# Shaping a minibinder against a lasso peptide biosynthesis B2 protein

Let's begin with the surface our binder covers. On the lasso peptide biosynthesis B2 protein from Chloroflexota, neighbouring strands present a patch of leucine, valine, methionine and aromatic side chains. On one side, a loop runs into a helix and leaves backbone groups open to hydrogen bonding. On the other lies a loop rich in glycine.

Here is the target: MSTADGAASGRPARAFRHGQTILHSLLHPAHRRLLRQTIALSARLPALFDLPLPEMMARLTPTQTDLPLPPDDIRRLADAVAAWHFWSPLGICLRRSLLRYVLLRRAGLPVQIVFGARLKTPTEGGGLGGHAWLVLQGQPYHEDPANYTAFVEMYRYPPDPKCAA

And here is the starting minibinder, with 69 residues and three helices: MRSARERLEELLEEIKRRREEGDEKFREFKRKFIEKVKRYMEFGDDSVPDEVLEEMVEELEEMWERVKR

The predicted pose of the binder on its target:
């Protein structure tokens, strides 16, 4: 029986994988420090979001590439912390993308973050919808097309992806 | 009837169609747009009273008219 036949794709399965990621990080000293740093970063995001976006992104953008971890591991950690911080006043998509942005640039990947906007349908409750996603080499990075094709790009940082972290 | 919602939708479609290449005023408008609305989007608090939405759309439309010239 294939382990891929649906059991791992639901919301409960994602929560379980996030919990495993956090537990693994707690059990390894080097990863424990990174986990703590990522949690602290997530806690600071709401206050940073009060700043104009260029100022927020400049403060978030690392000045050095000091994180020698594979991008898959970084994305898993960032996603797990974002999901864990469910009581944040910021939406999970924004938090996930900001955490991914910071950690991936620390790892040397010259990602850009894009902030987009759309109008929600009446069946979605109306109002404004926002999303943030990453771009690498001109292409959306590990983001389902359904999560960005309906959005109008409003702001991108850095303007030149080769700007040093 | 042109509700605030309908006007905002039209504005977003106009923004999507416009070429941004070499147009610093348009890029600055988009940045100001997202700065004005970011607190009312799924980034954070998602609820917007109708009166606030109307005032916001009116201001965004005025800003957009200045850029379109």
């Amino acid at each position: 029986m294939s382990t891929a036949d649906g059991a791992a794709s639901g919301r409960p399965a994602r929560a379980f994988r996030h919990g495993q990621t956090i537990l693994h990080s707690l059990l390894h000293p080097a990863h424990r420090r990174l986990l703590r740093q990522t949690i602290a970063l997530s806690a600071r995001l709401p206050a940073l979001f009060d700043l104009p976006l260029p100022e927020m992104m400049a403060r978030l953008t690392p000045t050095q590439t000091d994180l020698p971890l594979p991008p898959d591991d970084i994305r898993r950690l960032a996603d797990a912390v974002a999901a864990w911080h469910f009581w944040s006043p910021l939406g999970i998509c924004l938090r996930r993308s900001l955490l991914r942005y910071v950690l991936l640039r620390r790892a040397g990947l010259p990602v850009q973050i894009v902030f987009g906007a759309r109008l929600k349908t009446p069946t979605e409750g109306g109002g404004l919808g926002g999303h943030a996603w990453l771009v690498l080499q001109g292409q959306p990075y590990h983001e389902d097309p359904a999560n960005y094709t309906a959005f109008v790009e409003m702001y991108r940082y850095p303007p030149d992806p080769k700007c040093a972290a | 009837m042109r509700s605030a919602r309908e006007r905002l939708e039209e504005l977003l479609e106009e923004i999507k169609r416009r070429r941004e290449e070499g147009d610093e005023k348009f890029r600055e408008f988009k940045r100001k747009f997202i700065e004005k609305v970011k607190r009312y989007m799924e980034f954070g608090d998602d609820s917007v009273p109708d009166e606030v939405l109307e005032e916001m759309v009116e201001e965004l439309e005025e800003m957009w008219e200045r850029v379109k010239r």

Every structure and effect we discuss comes from computational assessment of the interface, with nothing measured by experiment.

The binder's first helix lies against target Leu119 and Val152. Its second passes over target Met154 toward target Leu53 and Phe49, then leads into a loop. I'll always flag the target's residues, so the others are the binder's. Each mutant is compared with the parent sequence, our best design so far, and a mutation is carried forward only if it improves on that parent.

## 1. Position 42

Aspartate in place of Glu42 is expected to leave affinity about the same. The glutamate only grazes the target, whereas aspartate forms a salt bridge with target Lys120 and a backbone hydrogen bond with target Leu128. But Asp46 loses its own bridge to that lysine, so we may simply be trading partners.

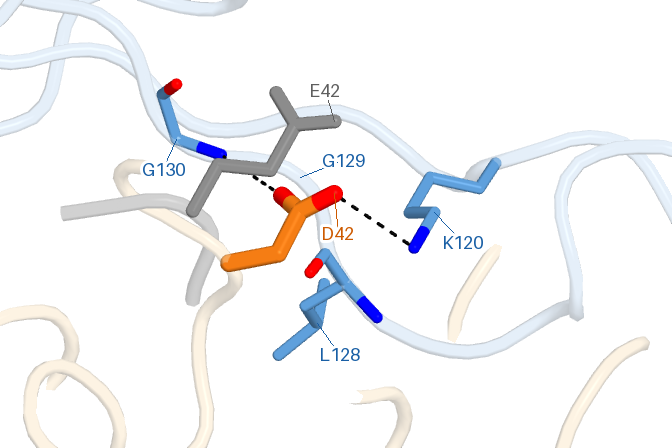
Aspartate (orange) in place of Glu42 (gray), with target Lys120, Leu128, Gly129 and Gly130 in blue. The close-ups each come from a single predicted structure, whose polar contacts are dashed; some don't hold up in repeat predictions, and the text doesn't count them.

## 2. Position 41

Glycine in place of Met41 is expected to enhance affinity. The methionine rests against target Ala117 and Leu128 through Gly130, and glycine keeps no lasting contact. Elsewhere, Leu12 reaches target Val152, Phe33 reaches target Leu128 and Ile34 reaches target Gly116, although Ile15 leaves that valine and Asp46 loses its salt bridge. A smaller, more flexible residue may let the helices settle better. This mutant becomes the parent sequence.

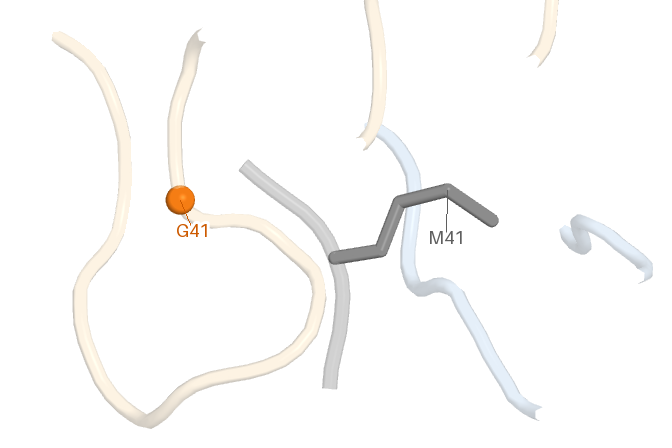
Glycine in place of Met41, with the old binder laid onto the new pose and no target residue near enough to draw.

## 3. Position 43

With histidine in place of Phe43, we expect little change in affinity. The phenylalanine sits among target Phe49, Leu94, Phe115, Gly130 and His131, while the more polar histidine finds no stable partner. Glu42 also loses its hold on target Lys120, Leu128 and Gly130. The contacts don't explain why these losses cost so little.

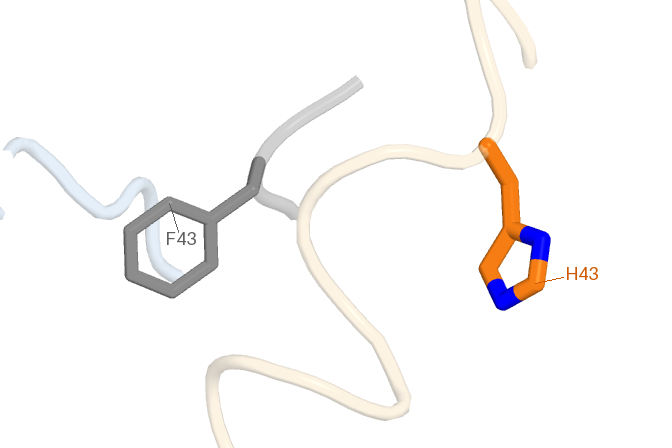
Histidine in place of Phe43, with the old binder laid onto the new pose and no target residue within drawing range.

## 4. Position 34

Glutamate in place of Ile34, on the second helix, is expected to reduce affinity sharply. Isoleucine lies against target Phe115, Gly116 and Met154, and the mutant cannot be placed reliably on the target. The likely trouble is burying a charge on a nonpolar surface, where nothing compensates for the water it sheds.

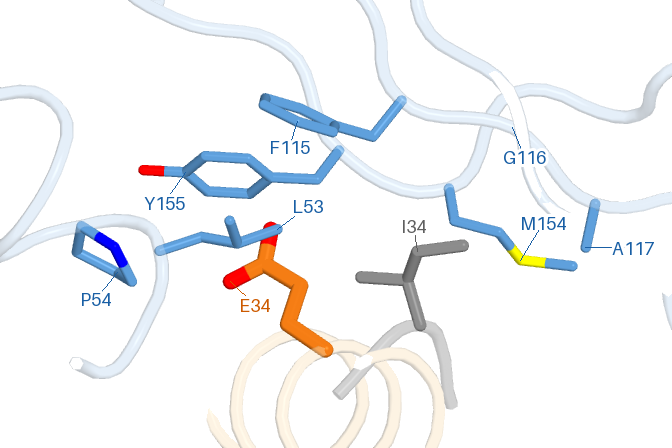
Glutamate in place of Ile34, laid onto the parent's pose near target Leu53, Phe115, Gly116 and Met154.

## 5. Position 35

Next door, tryptophan in place of Glu35 is expected to reduce affinity greatly. Glutamate leans on target Pro52 and Leu53 and hydrogen bonds to that leucine's backbone. Tryptophan merely brushes target Asp50 and Leu51. Ile34 and Glu42 lose some packing too, though Ser47 meets target Gly125. The ring probably cannot replace a carboxylate as a partner for the backbone.

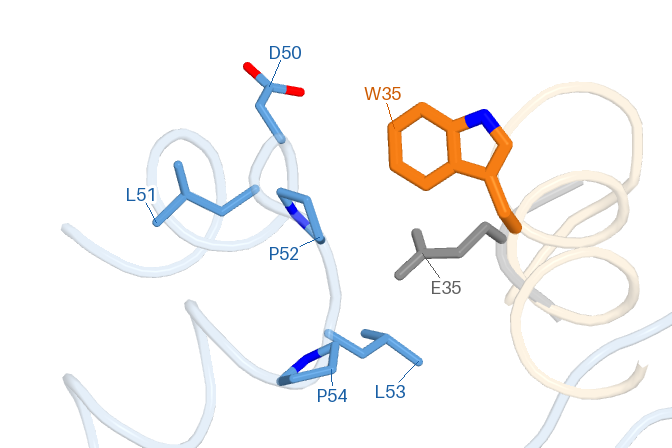
Tryptophan in place of Glu35, beside target Asp50 through Pro54.

## 6. Position 34

Phenylalanine in place of Ile34 leaves predicted affinity essentially unchanged. The ring keeps target Phe115, Gly116 and Met154 and adds target Leu53, while Glu42 loses its contacts with the target's glycine-rich loop. So this site seems to accept a larger hydrophobic group, with the local gain perhaps offset elsewhere.

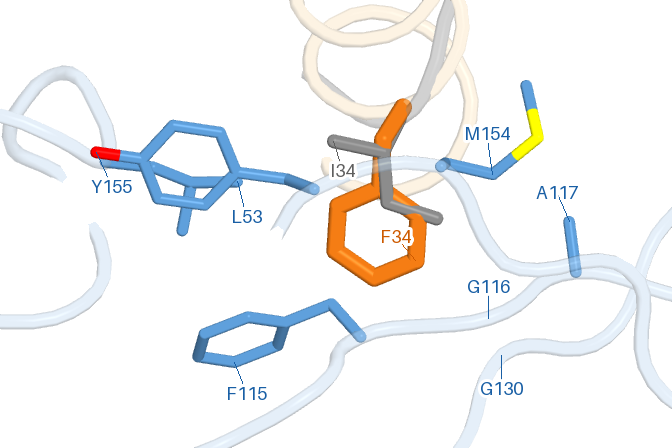
Phenylalanine in place of Ile34, with target Leu53, Phe115, Gly116 and Met154.

## 7. Position 47

Back in the loop, asparagine in place of Ser47 is expected to make little difference to affinity. Serine hardly reaches target Gly125. Asparagine rests against it and hydrogen bonds to target Lys120 and the backbone of target Glu124. Such bonds may do little more than replace bonds to water.

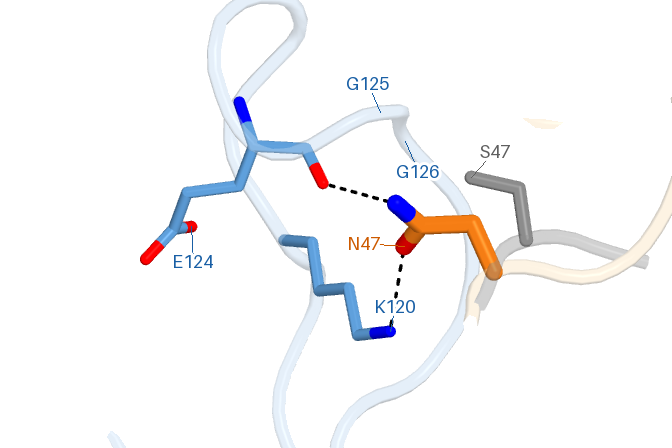
Asparagine in place of Ser47, near target Lys120, Glu124, Gly125 and Gly126.

## 8. Position 38

Arginine in place of Lys38 is expected to reduce affinity. From the second helix, both side chains touch target Phe49 and hydrogen bond to the backbone of target Phe49 and Leu51. Only lysine also lies against target Leu53. Since the charge is the same, I infer that arginine's broad, flat tip fits less well.

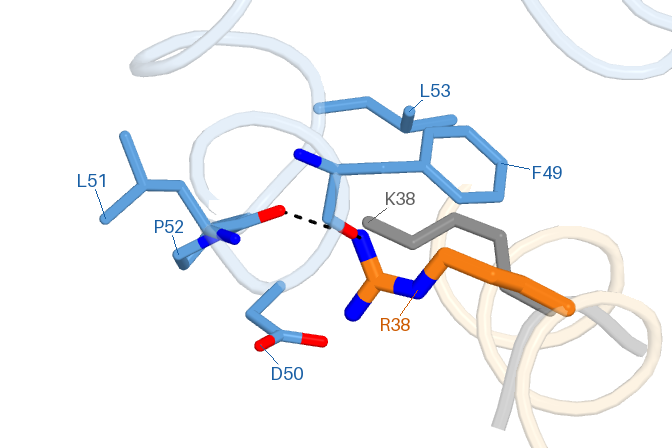
Arginine in place of Lys38, alongside target Phe49 through Leu53.

## 9. Position 35

Leucine in place of Glu35 is expected to reduce affinity severely. Where glutamate engages target Pro52 and Leu53, we now have no trustworthy arrangement to inspect. Leucine is much smaller than tryptophan, so bulk alone is an unlikely explanation. Neither side chain can accept the hydrogen bond from the target's backbone, which plausibly accounts for both results.

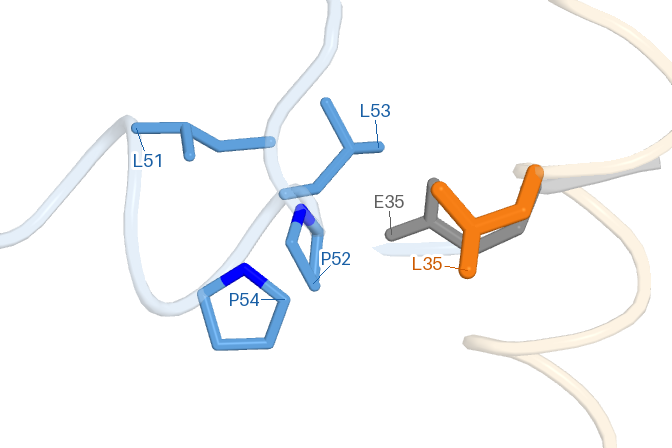
Leucine in place of Glu35, with target Leu51 through Pro54.

## 10. Position 31

With alanine in place of Arg31, the expected result is reduced affinity. Arginine stretches from the second helix across target Pro54 and Tyr155. Alanine only skims target Met154, and Ile34 slips away from target Gly116. The arginine shows no salt bridge, so its value probably lies in the surface it covers.

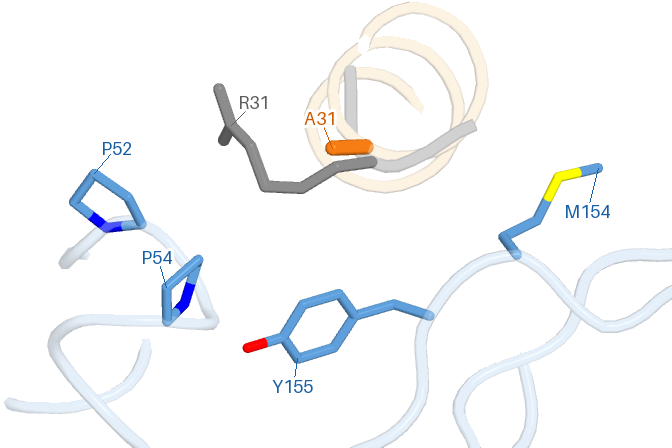
Alanine in place of Arg31, near target Pro52, Pro54, Met154 and Tyr155.

## 11. Position 42

Glycine in place of Glu42 is expected to enhance affinity. We give up the salt bridge to target Lys120 and the packing against target Leu128, but keep the backbone hydrogen bond to target Gly130. Ser47 now hydrogen bonds to target Lys120 and touches target Gly127, which the binder's own Leu53 leaves. Val48 pairs its backbone with that of target Leu128.

Consecutive glycines may free the binder's loop to lie along the target's. The parent sequence now carries both Gly41 and Gly42.

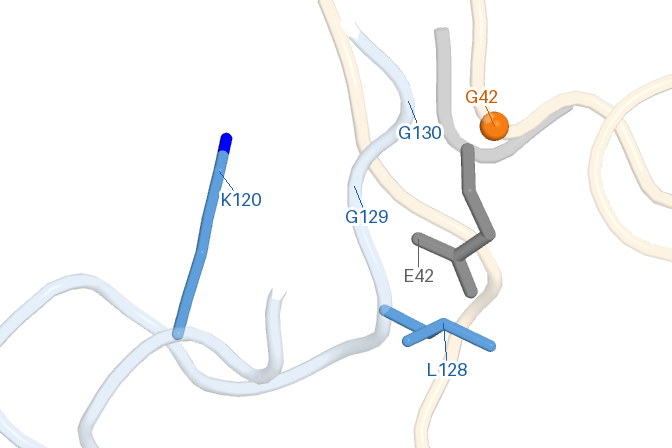
Glycine in place of Glu42, with target Lys120 and Leu128 through Gly130.

## 12. Position 31

Tyrosine in place of Arg31 is expected to hold affinity roughly steady. It covers target Pro54 and Tyr155 just as arginine does. Ile34 gains target Phe115, while Glu35 loses its packing against target Pro52 and Leu53. Taken with the alanine result, this suggests that reach matters more here than charge.

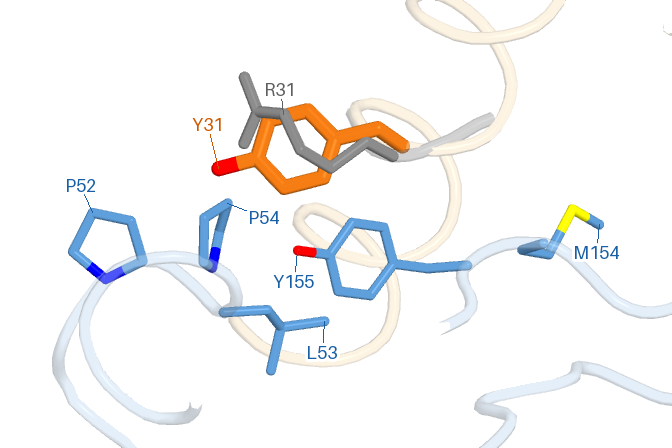
Tyrosine in place of Arg31, beside target Pro54, Met154 and Tyr155.

## 13. Position 38

Threonine in place of Lys38 is expected to reduce affinity. It still touches target Phe49, but loses target Leu53 and the hydrogen bonds to the backbone of target Phe49 and Leu51. Glu35 also leaves target Pro52, though Ile34 gains target Ala117. Threonine looks too short, and with arginine in mind, this site seems to prefer lysine's long, slender shape.

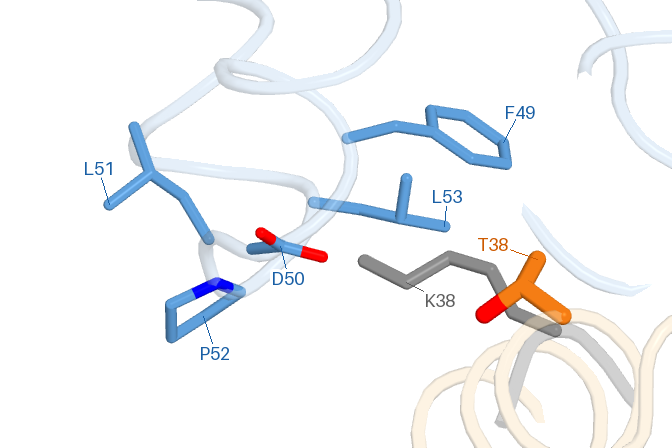
Threonine in place of Lys38, with target Phe49 through Leu53.

## 14. Position 43

For tyrosine in place of Phe43, predicted affinity stays about level. The ring keeps the same neighbours, and the backbone still bonds to target Gly91. Tyrosine adds hydrogen bonds to the backbone of target Gly116 and His131, which may only repay the cost of taking its hydroxyl out of water.

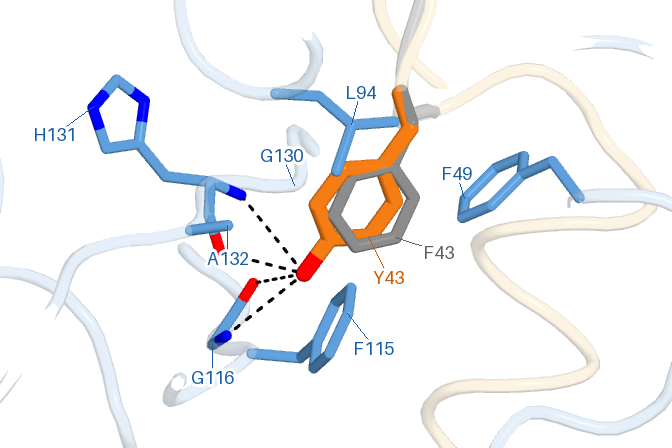
Tyrosine in place of Phe43, among target Phe49, Leu94, Phe115, Gly116 and His131.

## 15. Position 42

Serine in place of Gly42 is expected to reduce affinity. It retains glycine's backbone bond to target Gly130, touches target Gly129 and hydrogen bonds to the backbone of target Leu128. Leu12 and Ile34 gain packing as well. However, Ser47 lets go of target Lys120 and Gly127, and Glu35 loses packing against target Leu53. Glycine's freedom may serve the whole loop better than these local gains do.

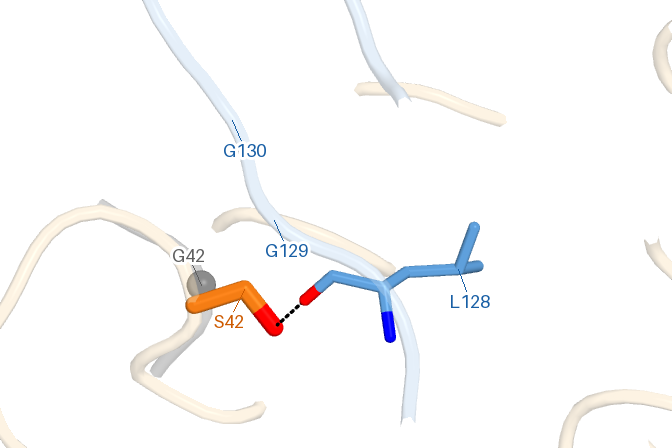
Serine in place of Gly42, next to target Leu128, Gly129 and Gly130.

## 16. Position 30

Alanine in place of Lys30, on the second helix, has no clear effect on predicted affinity. Both touch target Met154, so the lysine's charged end appears dispensable. Leu12 also reaches that methionine and Arg19 engages target Glu153, without a net benefit.

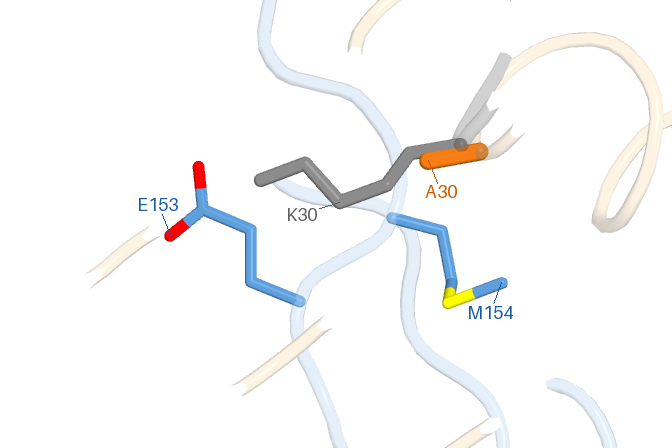
Alanine in place of Lys30, with target Glu153 and Met154.

## 17. Position 33

A turn further along, isoleucine in place of Phe33 is expected to reduce affinity. Either residue touches target Met154, but the surroundings shift. Leu12 trades target Val152 for target Arg118, Ile15 leaves target Met154, and Ser47 loses its bond to target Lys120, while Ile34 gains target Leu53 and Phe115. Perhaps the ring helps position the first helix, though these mixed changes don't settle it.

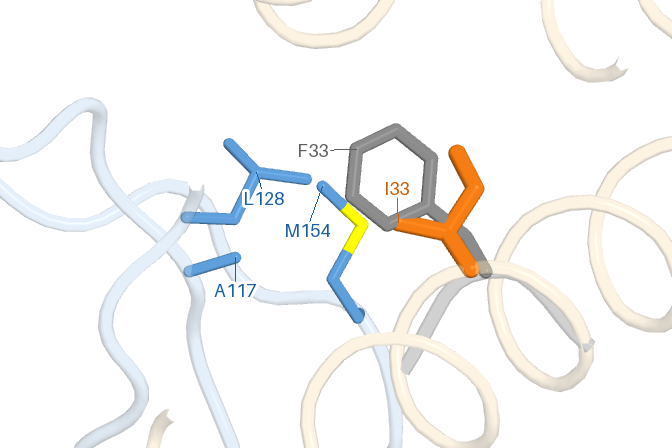
Isoleucine in place of Phe33, near target Ala117, Leu128 and Met154.

## 18. Position 8

On the first helix, phenylalanine in place of Leu8 is expected to leave affinity much as it is. Both side chains lie against target Leu119 and Leu128. Leu12 picks up target Arg118, and Ser47 loses its bond to target Lys120. Either hydrophobic group seems adequate to cover these leucines.

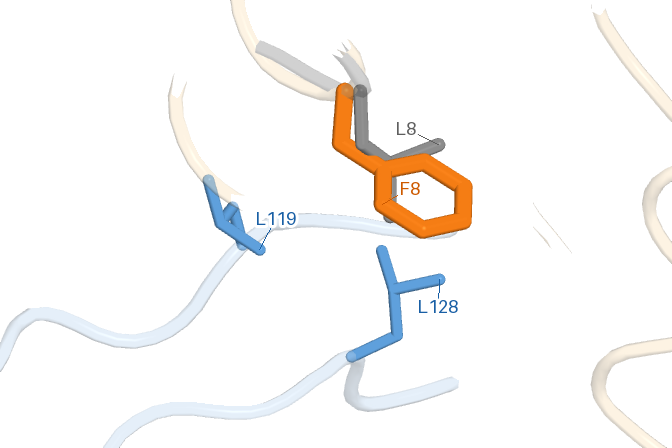
Phenylalanine in place of Leu8, with target Leu119 and Leu128.

## 19. Position 34

Methionine in place of Ile34 gives about the same predicted affinity. It keeps target Gly116 and Met154 and adds target Leu53 and Phe115. Meanwhile the loop rearranges: the Gly44 backbone replaces Ser47 as partner to target Lys120, and Val48 shifts its backbone bond from target Leu128 to target Gly125. Nonpolar character seems to matter more at position 34 than exact shape.

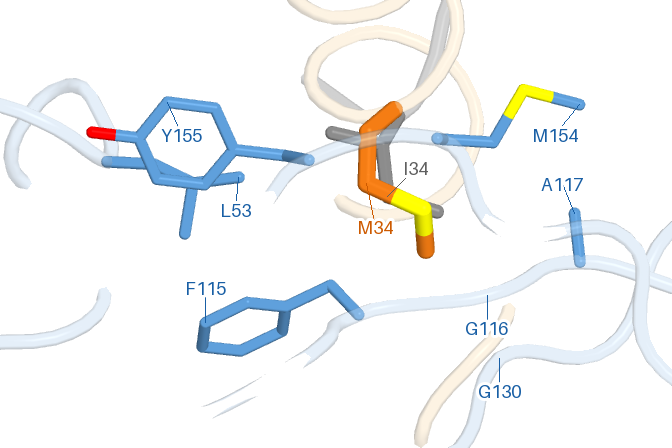
Methionine in place of Ile34, among target Leu53, Phe115, Gly116 and Met154.

## What this target wants from a binder

Our best design is mutant 11, with glycine in place of both Met41 and Glu42: MRSARERLEELLEEIKRRREEGDEKFREFKRKFIEKVKRYGGFGDDSVPDEVLEEMVEELEEMWERVKR

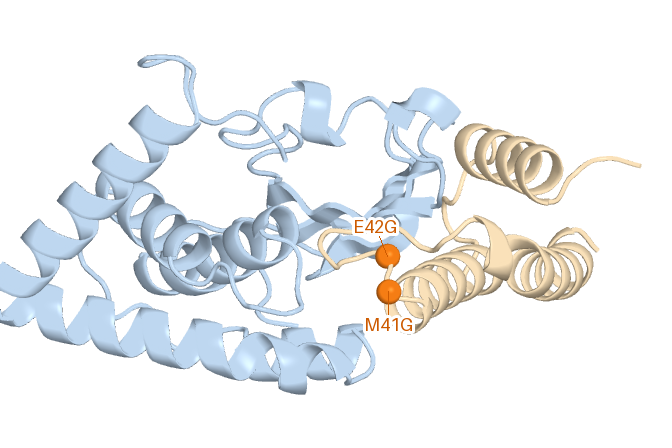
The whole final complex, with the target in pale blue, the binder in pale orange and the changed positions, 41 and 42, as orange spheres.

Together, these mutations are expected to enhance affinity greatly over the start, and the modelled interface is a confident one. So what should we take away?

On the second helix, the predictions favor polar side chains that reach the target's exposed backbone: glutamate at 35 for target Leu53, and lysine at 38 for target Phe49 and Leu51. They favor a hydrophobic residue at 34, where isoleucine, phenylalanine and methionine all serve, along with phenylalanine at 33 and a large side chain, arginine or tyrosine, at 31. The first helix adds nonpolar cover through Leu8, Leu12 and Ile15, though only position 8 is varied here.

In the loop, they favor glycine at 41 and 42, apparently so that the binder can follow the target's glycine-rich loop backbone to backbone. Phe43 occupies a largely hydrophobic pocket, but tyrosine and histidine are tolerated.

The predictions argue most strongly against an acidic residue at 34 or a hydrophobic one at 35. They also disfavor alanine at 31, isoleucine at 33, arginine or threonine at 38, and serine at 42. And they give us reason to judge the whole interface, because here added contacts often bring no predicted gain, while both improvements come from removing a side chain.